# Tuning an antibody Fv against the DnaJ J domain

The target is the J domain of chaperone protein DnaJ from Streptococcus thermophilus.

Target sequence: EYYDRLGLSKDASQDEIKRAYRKLSKKYHPDINKEPGAEEKYKEILEAYETLSDAQKRAAYDQYG

Starting Fv, numbered sequentially along each chain: VH: QVQLVQSGAEVKKPGASVKVSCKASGYNLLFYDVHWVRQAPGQGLEWMGRIRQLLNLLKYAPRLQDRVTMTRDTSTSTVYMELSSLRSEDTAVYYCARHEDPWTGLFYWGQGTTVTVSS VL: DVVMTQSPLSLPVTLGQPASISCKSSQSLLDSDDELNLNWFQQRPGQSPRRLIYEASNRASGVPDRFSGSGSGTDFTLKISRVEAEDVGVYYCMQSLQLPLTFGQGTRLEIK

Predicted starting complex, target first:
């Protein structure tokens, strides 16, 4: 579930989505974190962020999952 | 050793289209937005749009949205910007650019591609 | 759109002397994380822009320490403590708070 990937509730604001993404990027981005699994974790975070930060994509996700 | 290498200069007639390529190396294209910025002769910088890569999410400057198309080919690590219905005021140097970190502004810039629109 | 206004637009400077460039935004560039979304770029003659400063005051990698940025909210300053010949070019501020990304008009720095 995309909100869980960002540690957010379903009613999160766009600012909260952006803040969660920035925090998780500092932790998992492959240019910062070279540990095994960081890249795959970051990809999951990025997918959630790209969906939830786009108003149309978020609306579709919230409706159909 | 992040590099953005753009295609060569173009001369076009009004009404034609131009497609500029930007080949990325030294990083995974999927993890960074790529922006396009242009600069008319003797003028400042104008943002044209960007590609958010993983899900191919596009955002275009409103004054260009009817004429600009941005695409990418992840297998060749290349992004493209196509501008149609060219006018003389589209004469500019076109840059692709990438941010350094996902939360900071543009850091890595291509070398620029000169597009000249003349009859 | 956030309007970015630079002054001066032309800045002749004697080698070795300080230079200062102002940039003002039409709205605050402070985000919800209390970071300032203001960047400075240098464009040397015939070259692509090069980032100097991000988040108003942080020097980008490889930028000499004679460059510094400061500011708050809507008022920002780029300073060069001692101008060198290689500093000739046009300097732009850019806000990265929201799309469209917008730039100041540019300040042309020249050695007089």
């Amino acid at each position: 579930e995309y909100y869980d990937r960002l540690g957010l509730s379903k009613d999160a604001s766009q600012d909260e989505i952006k803040r969660a993404y920035r925090k998780l990027s500092k932790k998992y981005h492959p240019d910062i974190n070279k540990e095994p699994g960081a890249e795959e974790k970051y990809k999951e975070i990025l997918e959630a962020y790209e969906t939830l930060s786009d108003a149309q994509k978020r609306a579709a996700y919230d409706q159909y999952g | 050793q992040v590099q953005l290498v753009q295609s060569g200069a173009e001369v076009k007639k009004p009404g034609a289209s131009v497609k500029v390529s930007c080949k990325a190396s030294g990083y995974n294209l999927l993890f960074y937005d790529v922006h396009w910025v242009r600069q008319a002769p003797g003028q400042g910088l104008e943002w044209m749009g960007r590609i958010r890569q993983l899900l191919n999410l596009l955002k275009y400057a409103p004054r260009l949205q009817d004429r600009v198309t941005m695409t990418r080919d992840t297998s060749t690590s290349t992004v493209y910007m196509e501008l149609s219905s060219l006018r003389s005021e589209d004469t500019a140097v076109y840059y692709c650019a990438r941010h350094e970190d996902p939360w900071t502004g543009l850091f890595y810039w291509g070398q620029g591609t000169t597009v000249t629109v003349s009859s | 759109d956030v309007v970015m206004t630079q002054s001066p637009l032309s800045l002749p400077v004697t080698l070795g002397q300080p230079a200062s460039i102002s940039c003002k935004s039409s709205q605050s560039l402070l985000d919800s994380d209390d970071e300032l979304n203001l960047n400075w770029f240098q464009q040397r003659p015939g070259q692509s822009p090069r980032r100097l400063i991000y988040e108003a005051s942080n020097r980008a990698s490889g930028v000499p320490d004679r460059f510094s940025g400061s500011g708050s909210g809507t008022d920002f300053t780029l300073k060069i403590s001692r101008v060198e010949a290689e500093d000739v070019g046009v300097y732009y501020c850019m806000q990265s708070l929201q799309l469209p990304l917008t730039f100041g008009q540019g300040t042309r720095l020249e050695i007089k």

All structures and outcomes here are computed predictions, and none was measured.

## 1. VH Y32V and L57I

True or false: compared with the starting design, these mutations change predicted binding very little.

Result: False; predicted binding deteriorates sharply. VH Tyr32 originally hydrogen-bonds to target His29 and Asp31, while VH Leu57 rests against target Glu50 and Lys57. Valine lacks tyrosine's reach and hydroxyl, which may matter, but the mutant cannot be placed reliably.

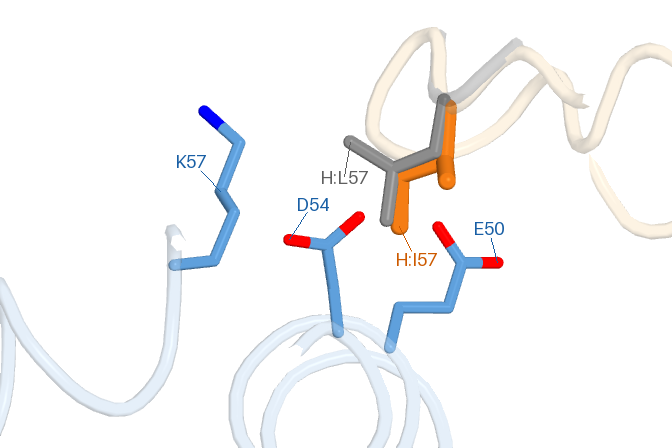
VH L57I, overlaid on the earlier pose, with the old side chain gray, the new one orange, and target Glu50, Asp54 and Lys57 blue. These views use one predicted model apiece and draw its polar contacts as dashes; the description keeps to bonds found in a majority of the models.

## 2. VH L30Y and W103Y

Does this pair sacrifice predicted binding strength?

Result: Yes, modelled strength falls. VH Trp103 lies against target Arg22, Ser25, Lys26 and Ile32. The smaller tyrosine keeps Arg22 but shifts to target Lys18 and Tyr21, hydrogen-bonding to Tyr49. VH position 30 stays peripheral, so losing the broad tryptophan ring is the likelier cause, though it is not isolated.

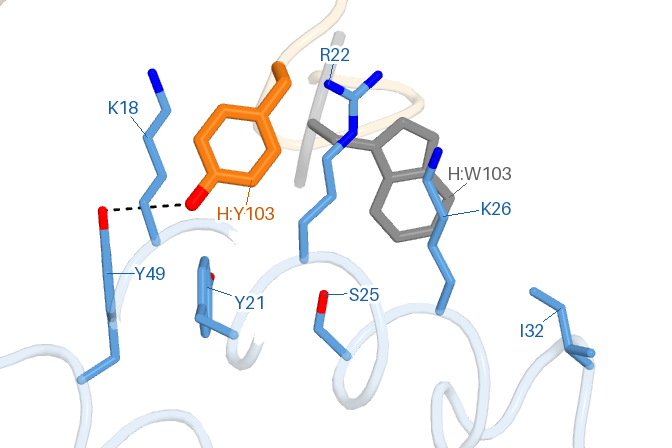
VH W103Y with target Lys18, Tyr21, Arg22, Ser25, Lys26, Ile32 and Tyr49.

## 3. VH L30G and P102G

Any predicted binding penalty from these glycines?

Result: Yes, a large computed penalty. Beforehand, VH Leu30 grazes target Lys43 and Leu46, and VH Pro102 sits against target Tyr21 and His29. Glycine may loosen both loops, although the mutant's placement is too uncertain to tell.

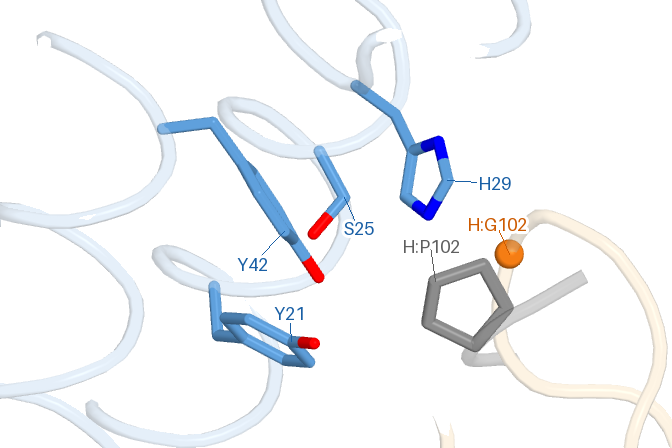
VH P102G, overlaid on the earlier pose, with target Tyr21, Ser25, His29 and Tyr42.

## 4. VH F31L and VL D33I

Choose one label for this pair's predicted effect: beneficial, detrimental, or neutral.

Result: Beneficial in the model, and both mutations carry forward. Like phenylalanine, VH Leu31 contacts target Glu39 and Tyr42, but it trades Pro30 and Leu46 for Lys43. VL Ile33 gives up aspartate's salt bridges to target Arg19 and Arg22 and lies along those residues and Lys18, whose long carbon stems plausibly suit a nonpolar neighbour. Nearby, VL Asp31 moves its salt bridge from target Arg22 to Lys18, and VL Ser32 gains a hydrogen bond to target Asp15.

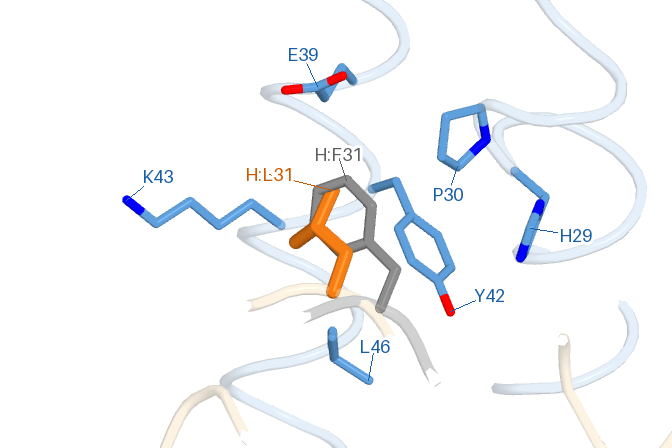
VH F31L with target Pro30, Glu39, Tyr42, Lys43 and Leu46.

## 5. VH L55R and R98N

True or false: compared with the best design so far, these mutations change predicted binding very little.

Result: False; predicted binding is far weaker. Beforehand, VH Leu55 contacts target Glu50 and Thr51, and VH Arg98 forms a salt bridge with target Asp31. Neutral asparagine cannot keep that charge pair, but without a dependable mutant structure the cause stays open.

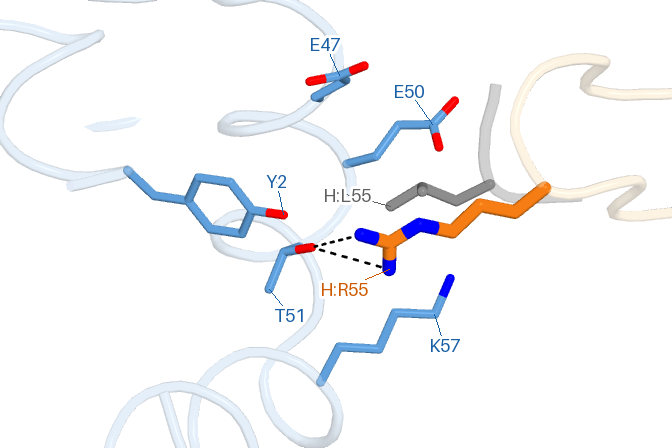
VH L55R with target Tyr2, Glu47, Glu50, Thr51 and Lys57.

## 6. VH L31I and L54H

Does replacing these leucines sacrifice predicted strength?

Result: Yes, predicted strength drops steeply. VH Leu31 and Leu54 cover a helical stretch of the target from Glu39 to Glu47. Isoleucine branches closer to the backbone and histidine is more polar, so either might fit poorly. The mutant's own contacts are uncertain.

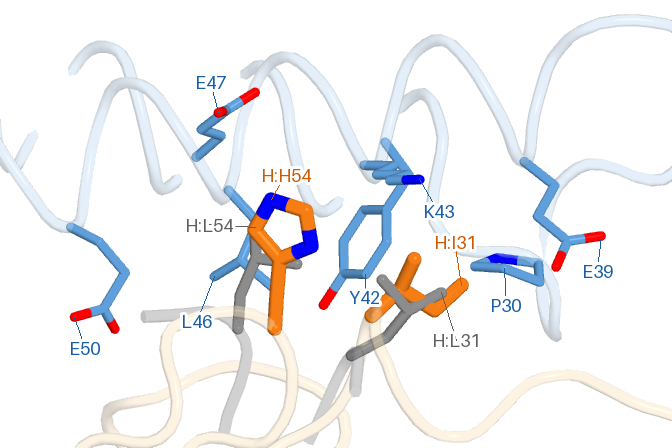
VH L31I and L54H with target Glu39, Tyr42, Lys43, Leu46 and Glu47.

## 7. VH D101G and VL E35V

Any predicted binding penalty from removing these acids?

Result: None; the prediction is a bonus, and both mutations are kept. Where VH Asp101 simply touches target His29, glycine makes backbone hydrogen bonds to target His29 and Asp31. Shedding a negative side chain may ease the approach to that aspartate. VL Val35 still contacts target Arg22, without glutamate's salt bridge.

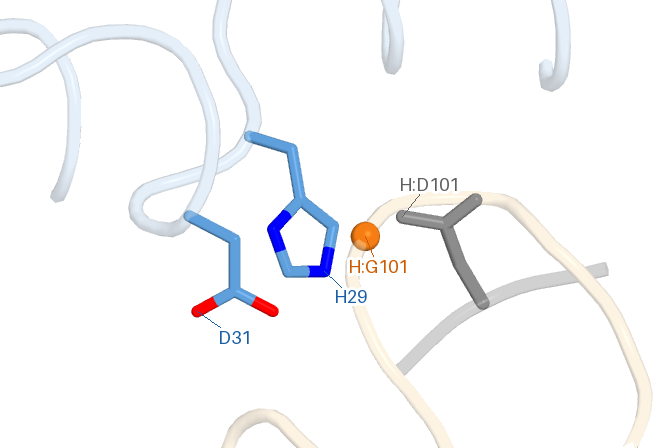
VH D101G, with the old binder overlaid on the new pose, beside target His29 and Asp31.

## 8. VH L57G and H99D

Which label fits the prediction for this pair: beneficial, detrimental, or neutral?

Result: Strongly detrimental in the model. VH Leu57 leans on target Glu50 and Lys57, and VH His99 brushes target His29; neither replacement keeps a consistent contact. VH Leu55 also loses its backbone hydrogen bond to target Glu50, suggesting a less settled loop.

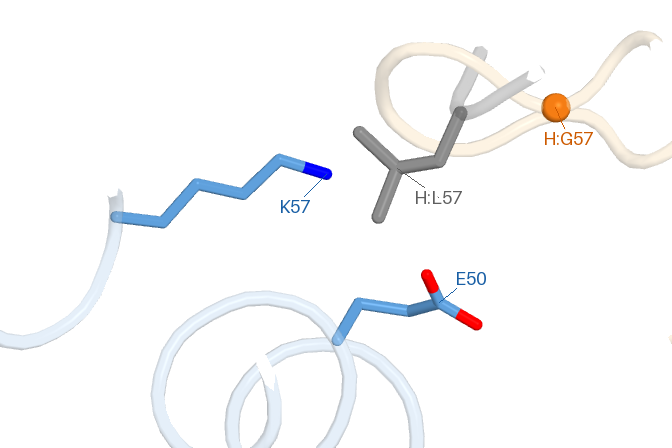
VH L57G with target Glu50 and Lys57.

## 9. VH Q53G and H99D

True or false: these mutations leave predicted binding close to that of the best design so far.

Result: False; predicted binding deteriorates. VH position 53 only skims target Glu50 before and after, while VH Asp99 again loses histidine's light contact with target His29. An added acid near target Asp31 could hurt both H99D mutants, but that mutation is never tested alone.

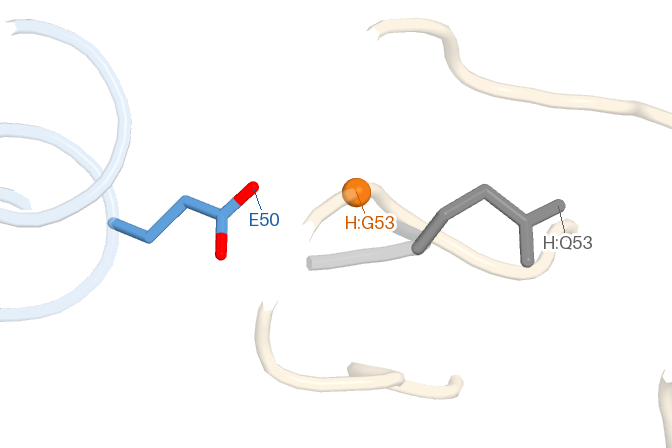
VH Q53G with target Glu50.

## 10. VH Y32F and L55R

Do these mutations sacrifice predicted binding strength?

Result: No, predicted strength improves, and both carry forward. VH Phe32 loses tyrosine's hydrogen bond to target Asp31, keeps target His29 and Pro30, and adds Tyr42. VH Arg55 replaces leucine's packing and backbone hydrogen bond at target Glu50 with a salt bridge, and hydrogen-bonds to target Tyr2 and Thr51. A long, positive side chain seems suited to this acidic, polar patch. That casts suspicion on R98N in mutant 5, although the backgrounds differ.

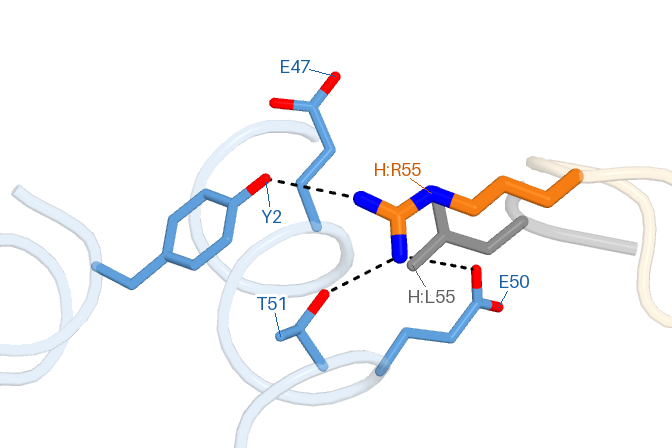
VH L55R with target Tyr2, Glu47, Glu50 and Thr51.

## 11. VH Q53G and P102G

Any expected binding penalty from this pair?

Result: Yes, a heavy predicted penalty. VH Pro102 now nestles against target Ser25, Lys26 and His29, with a backbone hydrogen bond to Arg22. Glycine offers only a backbone bond to target Ser25. VH Gly53 adds a faint touch on target Glu50. Losing proline's packing and rigidity is a plausible cause.

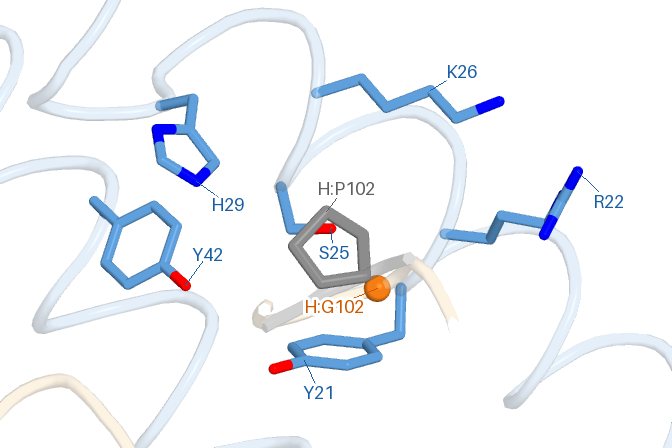
VH P102G with target Arg22, Ser25, Lys26 and His29.

## 12. VH Q53G and E100Y

Choose a label for this mutant's predicted effect: beneficial, detrimental, or neutral.

Result: Detrimental, by a wide computed margin. VH Glu100 sits near the like charge of target Asp31, which the neutral tyrosine merely grazes. Any relief is apparently outweighed: VH Asn28, Phe32 and Arg52 lose contacts with target Glu39, Tyr42 and Glu50, respectively. VH Gly53, lightly touching target Leu46 and Glu50, could also be responsible.

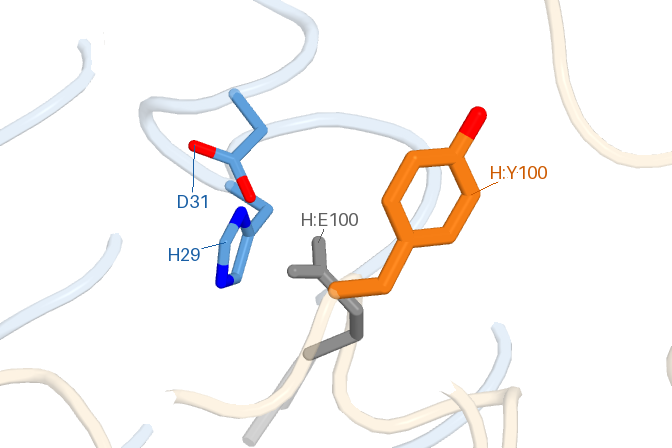
VH E100Y with target His29 and Asp31.

## 13. VH N28Y and P102K

True or false: against the best design so far, this pair changes predicted binding very little.

Result: False; predicted binding deteriorates greatly. VH Tyr28 reduces asparagine's hydrogen bond with target Glu39 to a glancing contact. VH Lys102 keeps none of proline's contacts, perhaps because a flexible, positive side chain is ill suited beside target Arg22 and Lys26.

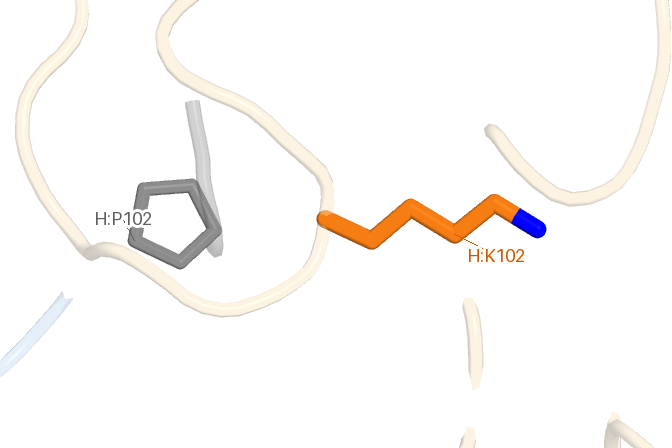
VH P102K, with the old binder overlaid on the new pose and no target residue near enough to draw.

## 14. VH N28S and L31V

Does shortening these side chains sacrifice predicted strength?

Result: Yes, a large loss is predicted. VH Ser28 preserves the hydrogen bond to target Glu39, while VH Val31 keeps target Tyr42 and Lys43 but exchanges Glu39 for Pro30. Neighbouring VH Phe32 loses target Pro30 and Tyr42. Disturbed packing may contribute, though the contacts do not fully explain so large a drop.

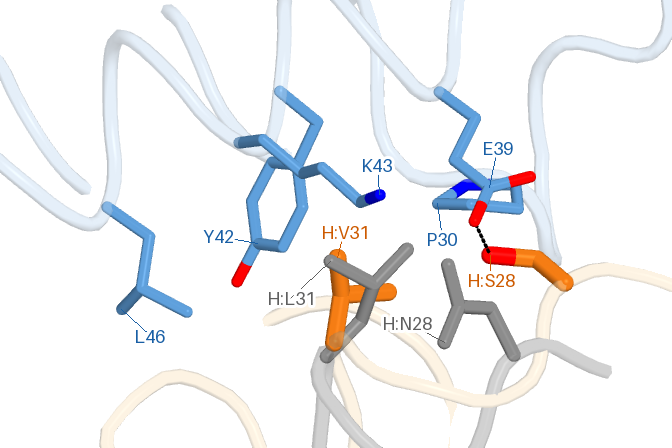
VH L31V and N28S with target Pro30, Glu39, Tyr42, Lys43 and Leu46.

## 15. VH N28R and Y108T

Any predicted binding penalty from these mutations?

Result: Yes, a modelled penalty. VH Arg28 turns the hydrogen bond with target Glu39 into a salt bridge. However, VH Thr108 loses tyrosine's slight contact with target Asp31, and VH Pro102 no longer rests on target His29. The charge pair may gain too little to compensate.

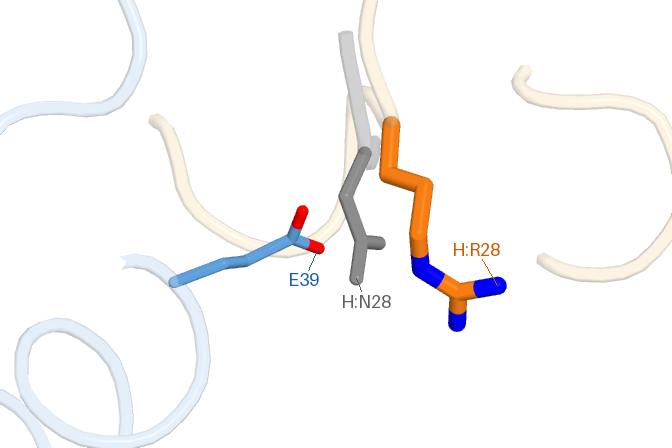
VH N28R with target Glu39.

## What this target wants from a binder

The best design overall is mutant 10, predicted to bind far better than the start. It carries VH F31L, Y32F, L55R and D101G, plus VL D33I and E35V.

Final sequence: VH: QVQLVQSGAEVKKPGASVKVSCKASGYNLLLFDVHWVRQAPGQGLEWMGRIRQLRNLLKYAPRLQDRVTMTRDTSTSTVYMELSSLRSEDTAVYYCARHEGPWTGLFYWGQGTTVTVSS VL: DVVMTQSPLSLPVTLGQPASISCKSSQSLLDSIDVLNLNWFQQRPGQSPRRLIYEASNRASGVPDRFSGSGSGTDFTLKISRVEAEDVGVYYCMQSLQLPLTFGQGTRLEIK

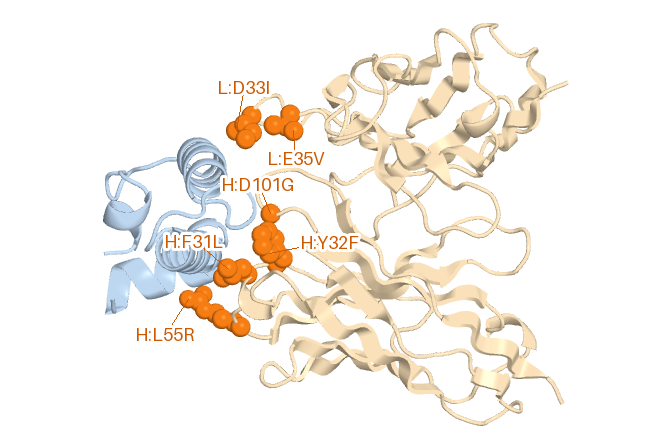
The final complex, with the target pale blue, the binder pale orange, and side chains that differ from the start as orange spheres.

Because the mutations come in pairs, preferences at single positions are inferences. The predictions favor leucines at VH 31 and 54 along the target helix spanning Glu39 to Glu47, with VH Phe32 against target His29, Pro30 and Tyr42. They also favor small VH Gly101, rigid Pro102 and broad Trp103 around target Lys26 to Ile32. Nonpolar VL Ile33 and Val35 suit the stems of target Lys18, Arg19 and Arg22.

The favored polar contacts pair VH Arg55 with target Glu50, VH Arg98 with target Asp31, and VH Asn28 with target Glu39. Acidic VL Asp31 and Glu55 meet target Lys18 and Arg22.

The predictions disfavor mutants with glycine at VH 53, 57 or 102, isoleucine or valine at VH 31, or aspartate at VH 99. They tend to reward preserved packing and loop shape, and an added salt bridge is no guarantee of improvement.